# Mutating a minibinder against acyl-coenzyme A thioesterase 13

Target, acyl-coenzyme A thioesterase 13 from Proteaceae: MVDYDIDSDGIGFAKKRLEELSQGRRLINDIGSLSLEGLQIVRIQRGSILCNLVVPEHLADHSSGNWHVGAMTTLIDLVGGLTLVSSTGRWARYTVTVNLSVSFLSTVKIGEEVEIEAKVLDRRGKLSSTIVEVRRKENTEMVALGKQWISQVKVDRSQPSRSKL

Starting minibinder: SDALLFAELKFRLNQVVKLQRKDKEKAKKELKKALKEVNERGSESTREIFKALYDFAMEYLDRN

Computed backbone of the complex, before any changes:
Amino acid sequence: MVDYDIDSDGIGFAKKRLEELSQGRRLINDIGSLSLEGLQIVRIQRGSILCNLVVPEHLADHSSGNWHVGAMTTLIDLVGGLTLVSSTGRWARYTVTVNLSVSFLSTVKIGEEVEIEAKVLDRRGKLSSTIVEVRRKENTEMVALGKQWISQVKVDRSQPSRSKL
Amino acid sequence: SDALLFAELKFRLNQVVKLQRKDKEKAKKELKKALKEVNERGSESTREIFKALYDFAMEYLDRN
Repeated sequence: MVDYDIDSDGIGFAKKRLEELSQGRRLINDIGSLSLEGLQIVRIQRGSILCNLVVPEHLADHSSGNWHVGAMTTLIDLVGGLTLVSSTGRWARYTVTVNLSVSFLSTVKIGEEVEIEAKVLDRRGKLSSTIVEVRRKENTEMVALGKQWISQVKVDRSQPSRSKL
Repeated sequence: SDALLFAELKFRLNQVVKLQRKDKEKAKKELKKALKEVNERGSESTREIFKALYDFAMEYLDRN
């Protein structure tokens, strides 16, 4: 019996999803598309994604002039999740994040450029972990480090999903 | 569990976008309810992450 695990669909799916989100509010008016507007995909590989972002003005924390930490957190969550998708194909679309932690090491001003590099670290049955590094592009200084554990659920086409962690 | 609470929080954030189209004040109420639940039941790390997301979502709603 051949289990469905289409690796090429995973990279393609992650790319399409990132491209949709990067176009921002023109396609999708939600907090994810707001947070990722302007994202430029540098490289997508199985279990590895590299993107750049010039932090746009609309993502400012206006009390500080810095990239709002909530927007940064949203980006880390989404890029990390899509990096898993790039590794595992279509089945990763049925995932639940079970833990997310972010270390905020430095601030980024509006107009600065950052690199966002995400990798799958580990896979253990239904659990996978990803890491997302956010670095200032000018000098490679780490700005933030996100770690995420994700539970994957395989969907049986004969019945509605009863997903849980 | 903390994992189930976090998954529910992500769902509620998505609902805020949908509610904003019809009723901004109802969207704010849903966010405040979620924050209260997180503060009562969440781990320290979950509370910190959600507070960041909450602050951003509230600022977004105020601007739009």

All structures here are computed, and every verdict on binding is a prediction drawn from them rather than a measurement.

## 1. A3L/V17A/S45G/I49V

In the starting binder, our first parent, Ala3 touches target Val98, Val17 meets target Asp30, Ser45 grazes target Asn99, and Ile49 rests on target Thr73 and Val102. Predicted binding is essentially unchanged, so the parent stays.

Leu3 keeps its partner, Ala17 and Gly45 lose theirs, and Val49 trades target Thr73 for Leu100. Binder Phe6 picks up target Val98 and Asn99, which may offset the losses.

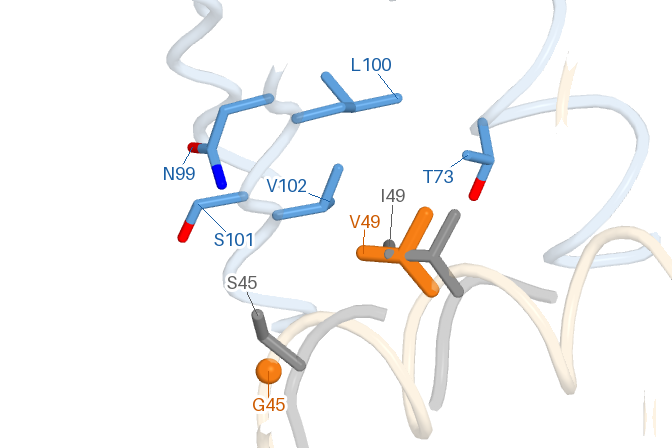
I49V/S45G near target Thr73, Asn99, Leu100 and Val102, with old side chains gray, new ones orange and target residues blue. Throughout, dashed lines are the polar contacts of just the one model drawn; the text goes by what most predictions agree on, which may be fewer bonds.

## 2. A3P/L19D

Binder Ala3 sits in the opening loop against target Val98, while Leu19, in helix 1, has no lasting partner on the target. The pair is predicted to improve binding, and this design becomes the parent.

Pro3 keeps the same contact and Asp19 makes none. Elsewhere, binder Asn14 reaches target Asp30, and binder Ser45 and Tyr60 hydrogen-bond to the target's Leu100 backbone and Arg25, respectively. The binder may be seated a little differently, though neither mutation can be credited alone.

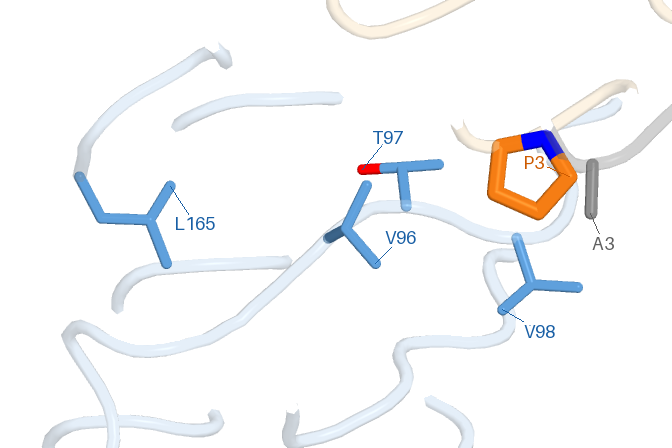
A3P beside target Val96, Thr97 and Val98.

## 3. F6L/E8A/K10E/I49Q

Binder Phe6 lies against target Thr97 and Leu100. Lys10 forms a salt bridge with target Asp77 and a hydrogen bond with Thr97, Ile49 covers target Thr73 and Leu100 through Val102, and Glu8 is free. These mutations are expected to hurt badly.

No reliable complex emerges. Placing a negative charge opposite target Asp77 while altering two hydrophobic contacts is a plausible cause.

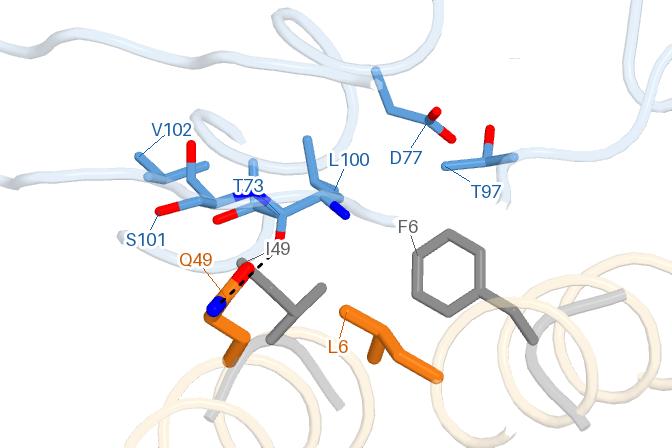
I49Q/F6L with target Thr73, Thr97, Leu100 and Val102.

## 4. E8D/V17A/I49D

Binder Val17 touches target Asp30 and Ile31, Ile49 spans target Thr73 and the Leu100 strand, and Glu8 is outside the interface. The design is predicted to impair binding severely.

The binder cannot be placed with confidence. Since V17A is tolerated in design 1, suspicion falls on Asp49: burying a carboxylate beside leucine and valine is costly.

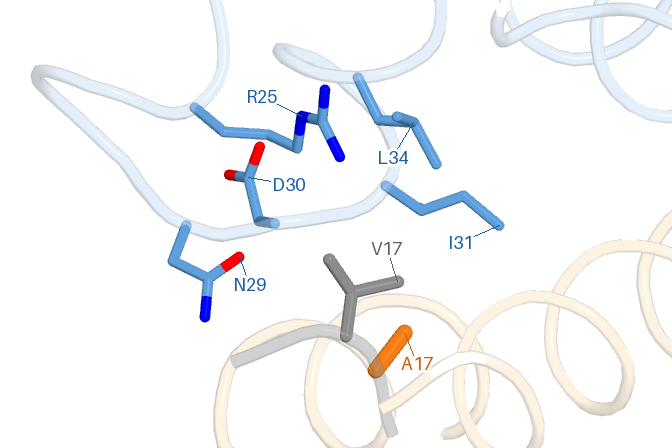
V17A near target Asp30 and Ile31.

## 5. D2E/K18Q/E59A/Y60R

Binder Lys18 has a backbone hydrogen bond with target Asn29, and Glu59 touches target His62 near the like-charged Asp61. Tyr60 bonds to target Arg25 and leans on Leu34, while Asp2 is free. Together, the mutations are expected to hurt.

Glu2, Gln18 and Ala59 make no lasting contacts. Arg60 keeps target Leu34 but bonds to the His58 backbone instead, and binder Ser45 loses its bond to the strand. The thinner polar network may explain the decline.

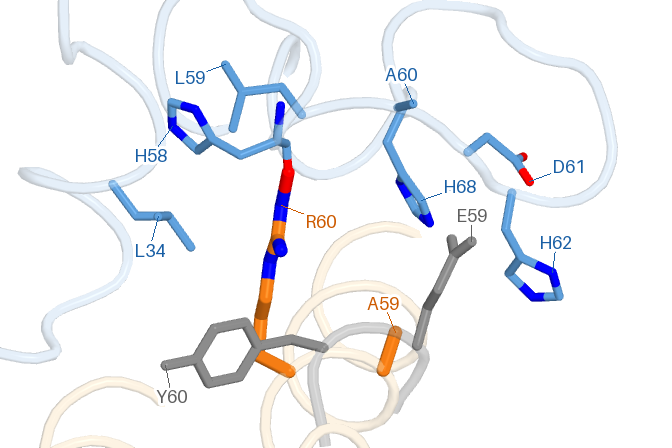
Y60R/E59A with target Leu34, His58, Asp61 and His62.

## 6. L53A/F56L

In helix 3, binder Leu53 covers target Gly70 and Thr73, and Phe56 nestles among target Ile31, Leu34, Leu59, His68, Gly70 and Ala71. This pair is predicted to impair binding greatly.

Ala53 only skims the surface, and Leu56 no longer reaches target Leu59. Both side chains are smaller, so they probably leave this largely nonpolar patch underfilled.

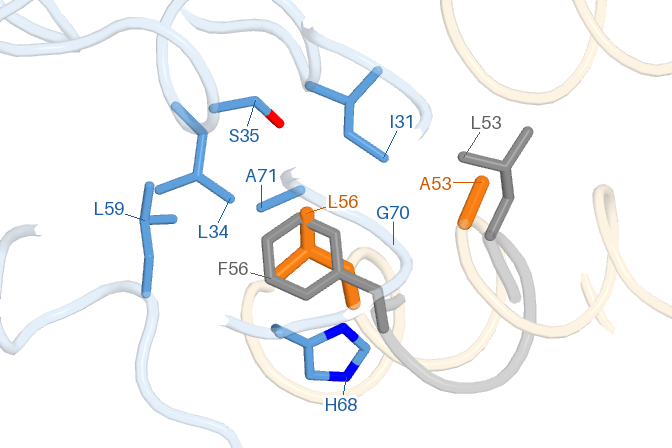
F56L/L53A among target Ile31, Leu34, Leu59 and Gly70.

## 7. P3W/F56S

Binder Pro3 touches target Val98, and Phe56 fills the pocket lined by target Ile31, Leu34 and Leu59. Replacing them is expected to hurt severely.

The model finds no trustworthy arrangement. A small, polar serine seems a poor substitute for the buried ring, although the bulky tryptophan could contribute.

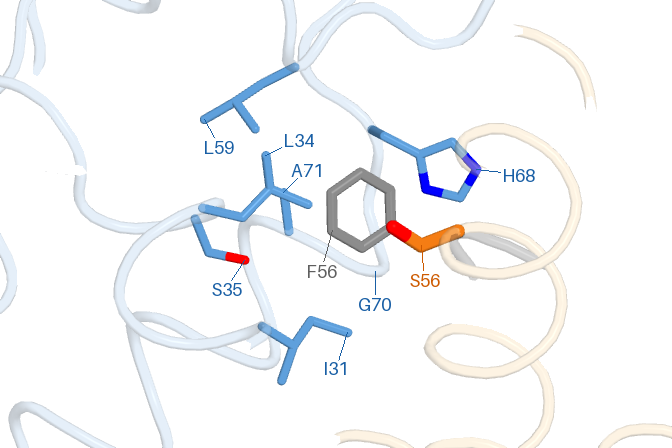
F56S laid onto the parent's pose, with target Ile31, Leu34, Leu59 and His68.

## 8. K18R/T46I/E48Q

Binder Lys18 makes its backbone hydrogen bond with target Asn29, whereas Thr46 and Glu48 have no persistent partners. The mutations are expected neither to help nor to hurt, and the parent is kept.

Arg18 preserves the bond, and Ile46 and Gln48 remain unengaged, which fits the neutral result. Binder Ser45 adds a hydrogen bond to target Asn99 without evident benefit.

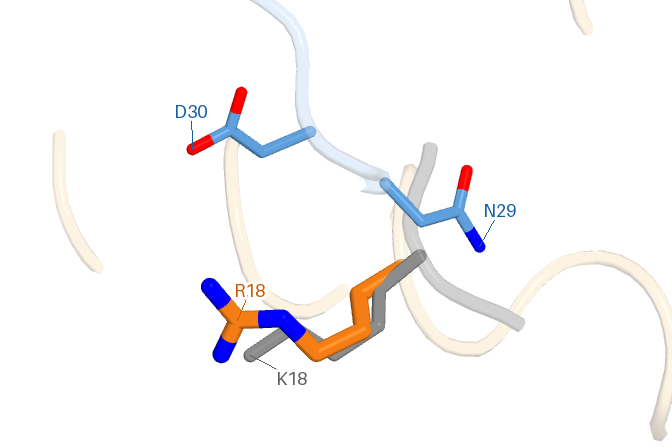
K18R beside target Asn29 and Asp30.

## 9. D2A/E8Q/K10M/I49R

Binder Lys10 pairs with target Asp77, Ile49 lies along the target's Leu100 strand, and Asp2 and Glu8 are free. This set is predicted to impair binding sharply.

There is no dependable structure to inspect. Methionine cannot form the salt bridge, and arginine may be too long and too charged for position 49.

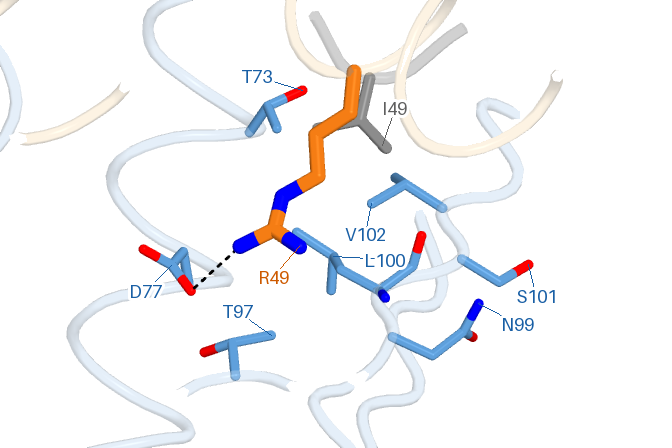
I49R with target Thr73, Asp77, Leu100 and Val102.

## 10. I49Q/L53N

Binder Ile49 and Leu53, a helical turn apart, both touch target Thr73, and reach the target's strand and Gly70, respectively. Swapping both for amides is expected to hurt a great deal.

No convincing binding mode remains, perhaps because both amides would have to shed water without finding good hydrogen-bond partners.

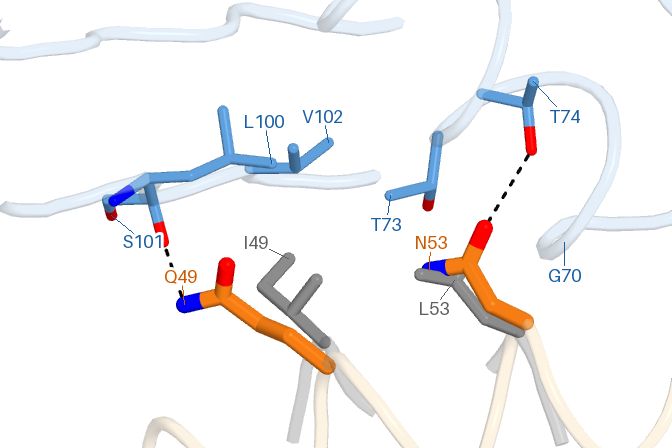
I49Q/L53N near target Gly70, Thr73 and Leu100.

## 11. E8S/K10E/A52G/E59Y

Binder Lys10 bridges to target Asp77, Ala52 touches target Val69, Glu59 meets target His62, and Glu8 has no partner. The design is predicted to impair binding.

Glu10 now sits near the like charge of target Asp77, though it finds a salt bridge with target Lys164. Gly52 loses target Val69, and Tyr59 bonds to the target's His58 backbone. Binder Asn14 and Val17 release target Asp30. Repulsion and lost packing probably outweigh the new bonds.

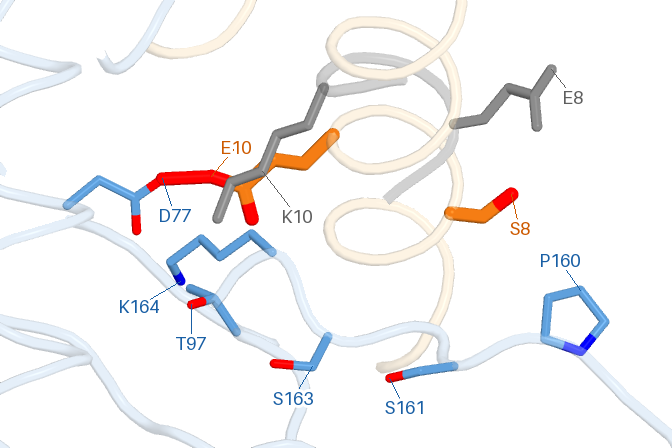
K10E/E8S with target Asp77, Thr97 and Lys164.

## 12. F6Y/D19E/F56D

Binder Phe6 rests on target Thr97 and Leu100, Phe56 occupies the hydrophobic pocket, and Asp19 is off the interface. These changes are expected to hurt heavily.

The binder's placement becomes uncertain. A charge in the pocket is the likeliest cause, consistent with the other designs that replace Phe56, though none changes it alone.

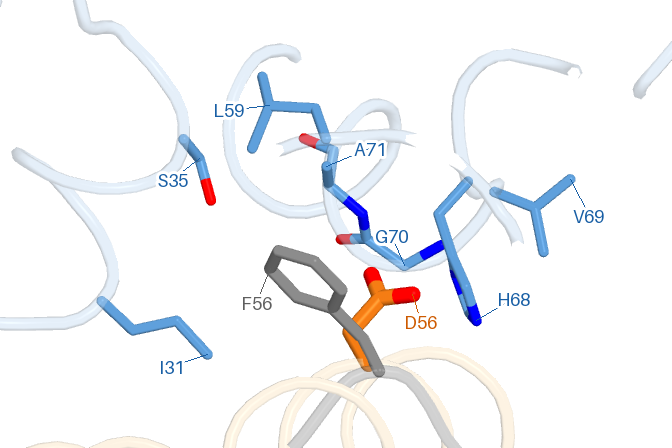
F56D superimposed on the parent's pose, among target Ile31, Leu59, His68 and Ala71.

## 13. F6V/F11V/Y60R

Binder Phe6 contacts target Thr97 and Leu100, Phe11 brushes target Ser161, and Tyr60 meets target Arg25 and Leu34. Removing these rings is predicted to impair binding strongly.

No credible complex results. Design 5 holds its position with Y60R, so the valines may add the damage, as they cover less surface and suit helices poorly.

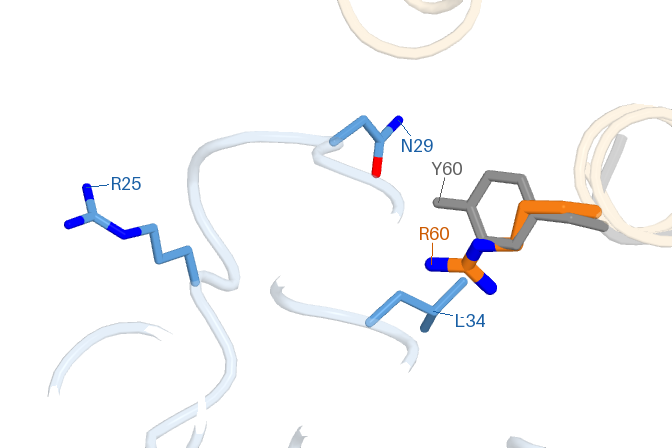
Y60R beside target Arg25, Asn29 and Leu34.

## 14. D2E/K18V

Binder Asp2 is free, and Lys18 shares a backbone hydrogen bond with target Asn29. The pair is expected to hurt.

Val18 touches target Asp30 instead, while Glu2 stays free. The contacts that binder Asn14, Ser45 and Tyr60 gain in design 2 disappear, suggesting that a branched residue in helix 1 may shift the wider interface.

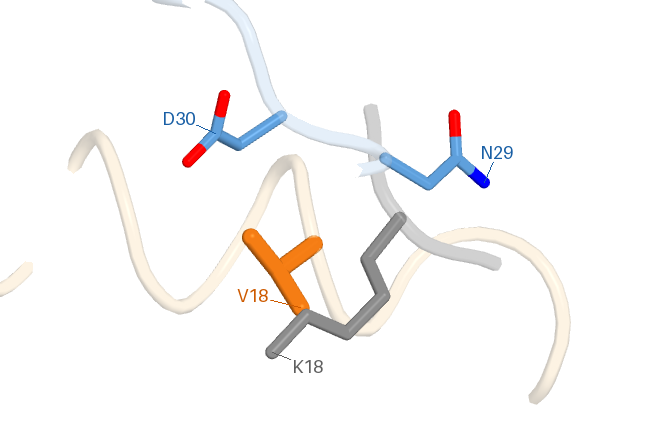
K18V next to target Asn29 and Asp30.

## 15. P3A/A7F/V17A/S45T

Binder Pro3 touches target Val98, Ala7 grazes target Val96 and Arg162, Val17 meets target Asp30 and Ile31, and Ser45 bonds to the target's Leu100 backbone. The combination is predicted to impair binding substantially.

Ala3 keeps its contact and Phe7 reaches target Lys164, but Ala17 loses target Ile31 and Thr45 lacks the hydrogen bond. These modest changes do not fully explain so large a drop.

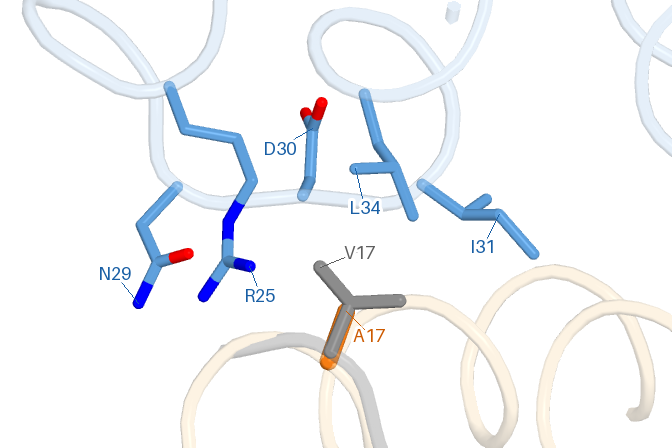
V17A with target Asn29, Asp30 and Ile31.

## 16. N14K/D19N/S45L/E59W

Binder Asn14 touches target Asp30 and bonds to the Ile31 backbone. Ser45 bonds to the target's Leu100 backbone, Glu59 lies against target His62, and Asp19 is free. The mutations are expected to hurt badly.

Lys14 gains a salt bridge with target Asp77, while Leu45 and Trp59 touch target Ser101 and His58, respectively. Both backbone bonds vanish, however, and binder Val17, Ile49 and Ala52 each lose packing. The new ion pair apparently cannot compensate.

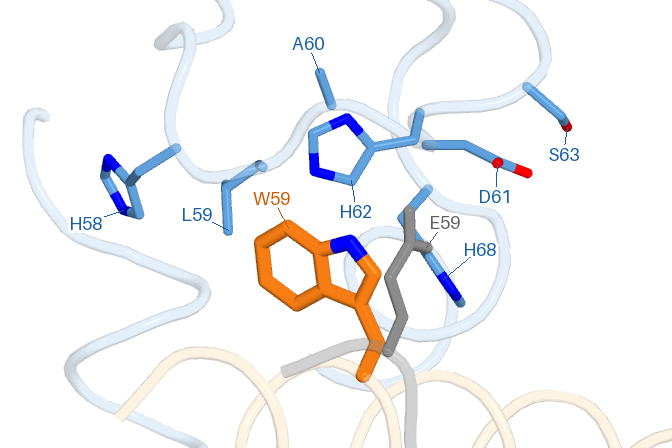
E59W near target His58, Asp61 and His62.

## 17. F6M/S45A/I49L/A52G

Binder Phe6, Ser45 and Ile49 all engage the target's strand around Leu100, and Ala52 sits against target Val69. This design is predicted to impair binding.

Leu49 extends to target Phe104, but Met6 and Gly52 make only glancing contact, and Ala45 has no hydroxyl to bond with. The losses likely exceed the gain.

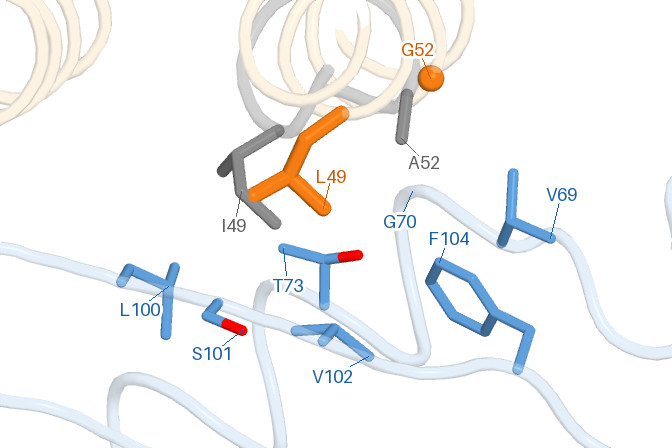
I49L/A52G with target Val69, Thr73, Leu100 and Phe104.

## 18. F11R/I49S/L53M

Binder Phe11 skims target Ser161, Ile49 covers target Thr73 and the Leu100 strand, and Leu53 touches target Gly70 and Thr73. The mutations are predicted to improve binding greatly, making this the new parent.

Ser49 hydrogen-bonds to the target's Leu100 backbone, while binder Ser45 switches to target Asn99. Met53 lies across target Thr73 and Asp77, and Arg11 only brushes target Lys164. Binder Ala7 and Asn14 gain packing with target Val96 and Ile31, respectively.

Unlike glutamine, aspartate or arginine, serine is both small and neutral, which may let it satisfy the strand's backbone while flexible methionine fills the space nearby. Their separate contributions are untested.

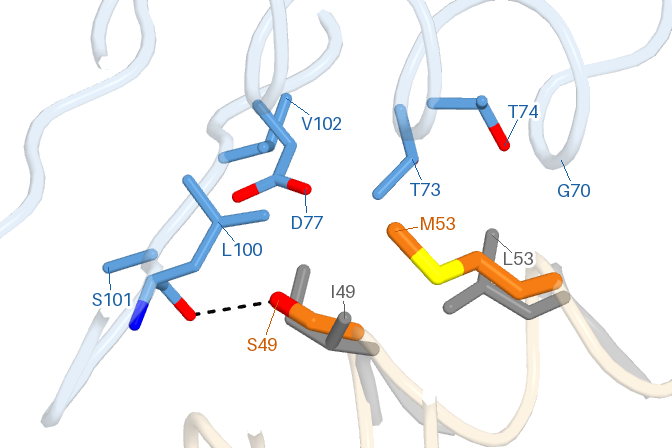
I49S/L53M with target Thr73, Asp77 and Leu100.

## 19. S43N/T46I/E59S/L61I

Binder Ser43 and Thr46 lightly touch the strand around target Asn99. Glu59 hydrogen-bonds to target His62 and His68 but sits near the acidic Asp61, and Leu61 is free. The set is expected to help, and it is carried forward.

Asn43 bonds to the target's Val98 backbone, Ile46 rests on target Val98 and Asn99, and binder Ser45 regains its bond to target Leu100. Ser59 and Ile61 have no partners, and binder Pro3, Lys10 and Asn14 give up some packing. A closer fit to the strand and less charge repulsion may explain the gain. T46I also appears in the neutral design 8, so any benefit from it probably depends on its neighbors.

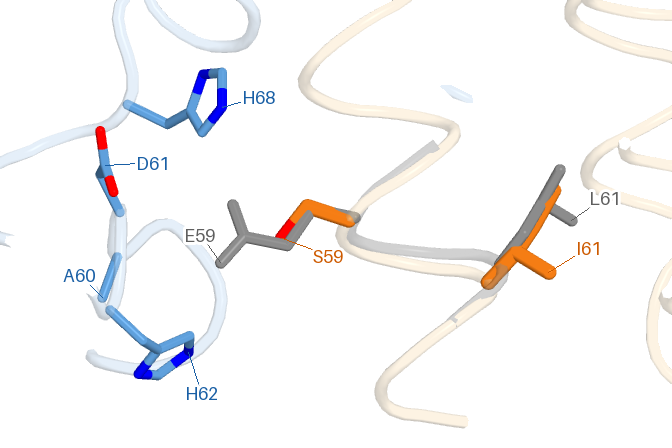
E59S/L61I with target Asp61, His62 and His68.

## The resulting binder and what the target wants

Design 19 has the best predicted binding, far ahead of the start, and carries A3P/F11R/L19D/S43N/T46I/I49S/L53M/E59S/L61I.

Its sequence: SDPLLFAELKRRLNQVVKDQRKDKEKAKKELKKALKEVNERGNESIRESFKAMYDFAMSYIDRN

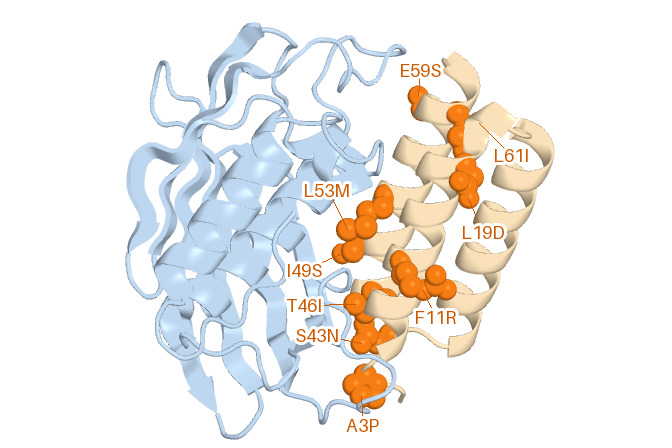
The whole final complex, with the target pale blue, the binder pale orange and side chains that differ from the start as orange spheres.

Every design changes several residues, so preferences at single positions are inferences. In helix 3, the predictions favor an aromatic Phe56 in the pocket formed by target Ile31, Leu34 and Leu59, and a long nonpolar Met53 over target Thr73. They also favor keeping Ala52 against target Val69 and Tyr60 against target Leu34.

Along the target's strand from Val98 to Ser101, they favor compact, neutral hydrogen-bonding residues, namely binder Asn43, Ser45 and Ser49, flanked by hydrophobic Phe6 and Ile46. Helix 1 does best with a positive Lys10 facing target Asp77, and with Asn14 and Lys18 retained near target Asp30.

The predictions argue against shrinking binder positions 53 and 56 or making them polar, and against glutamine or a charge at 49. They also disfavor an acid at 10, glycine at 52, loss of the phenylalanine at 6, and trading backbone hydrogen bonds for extra bulk.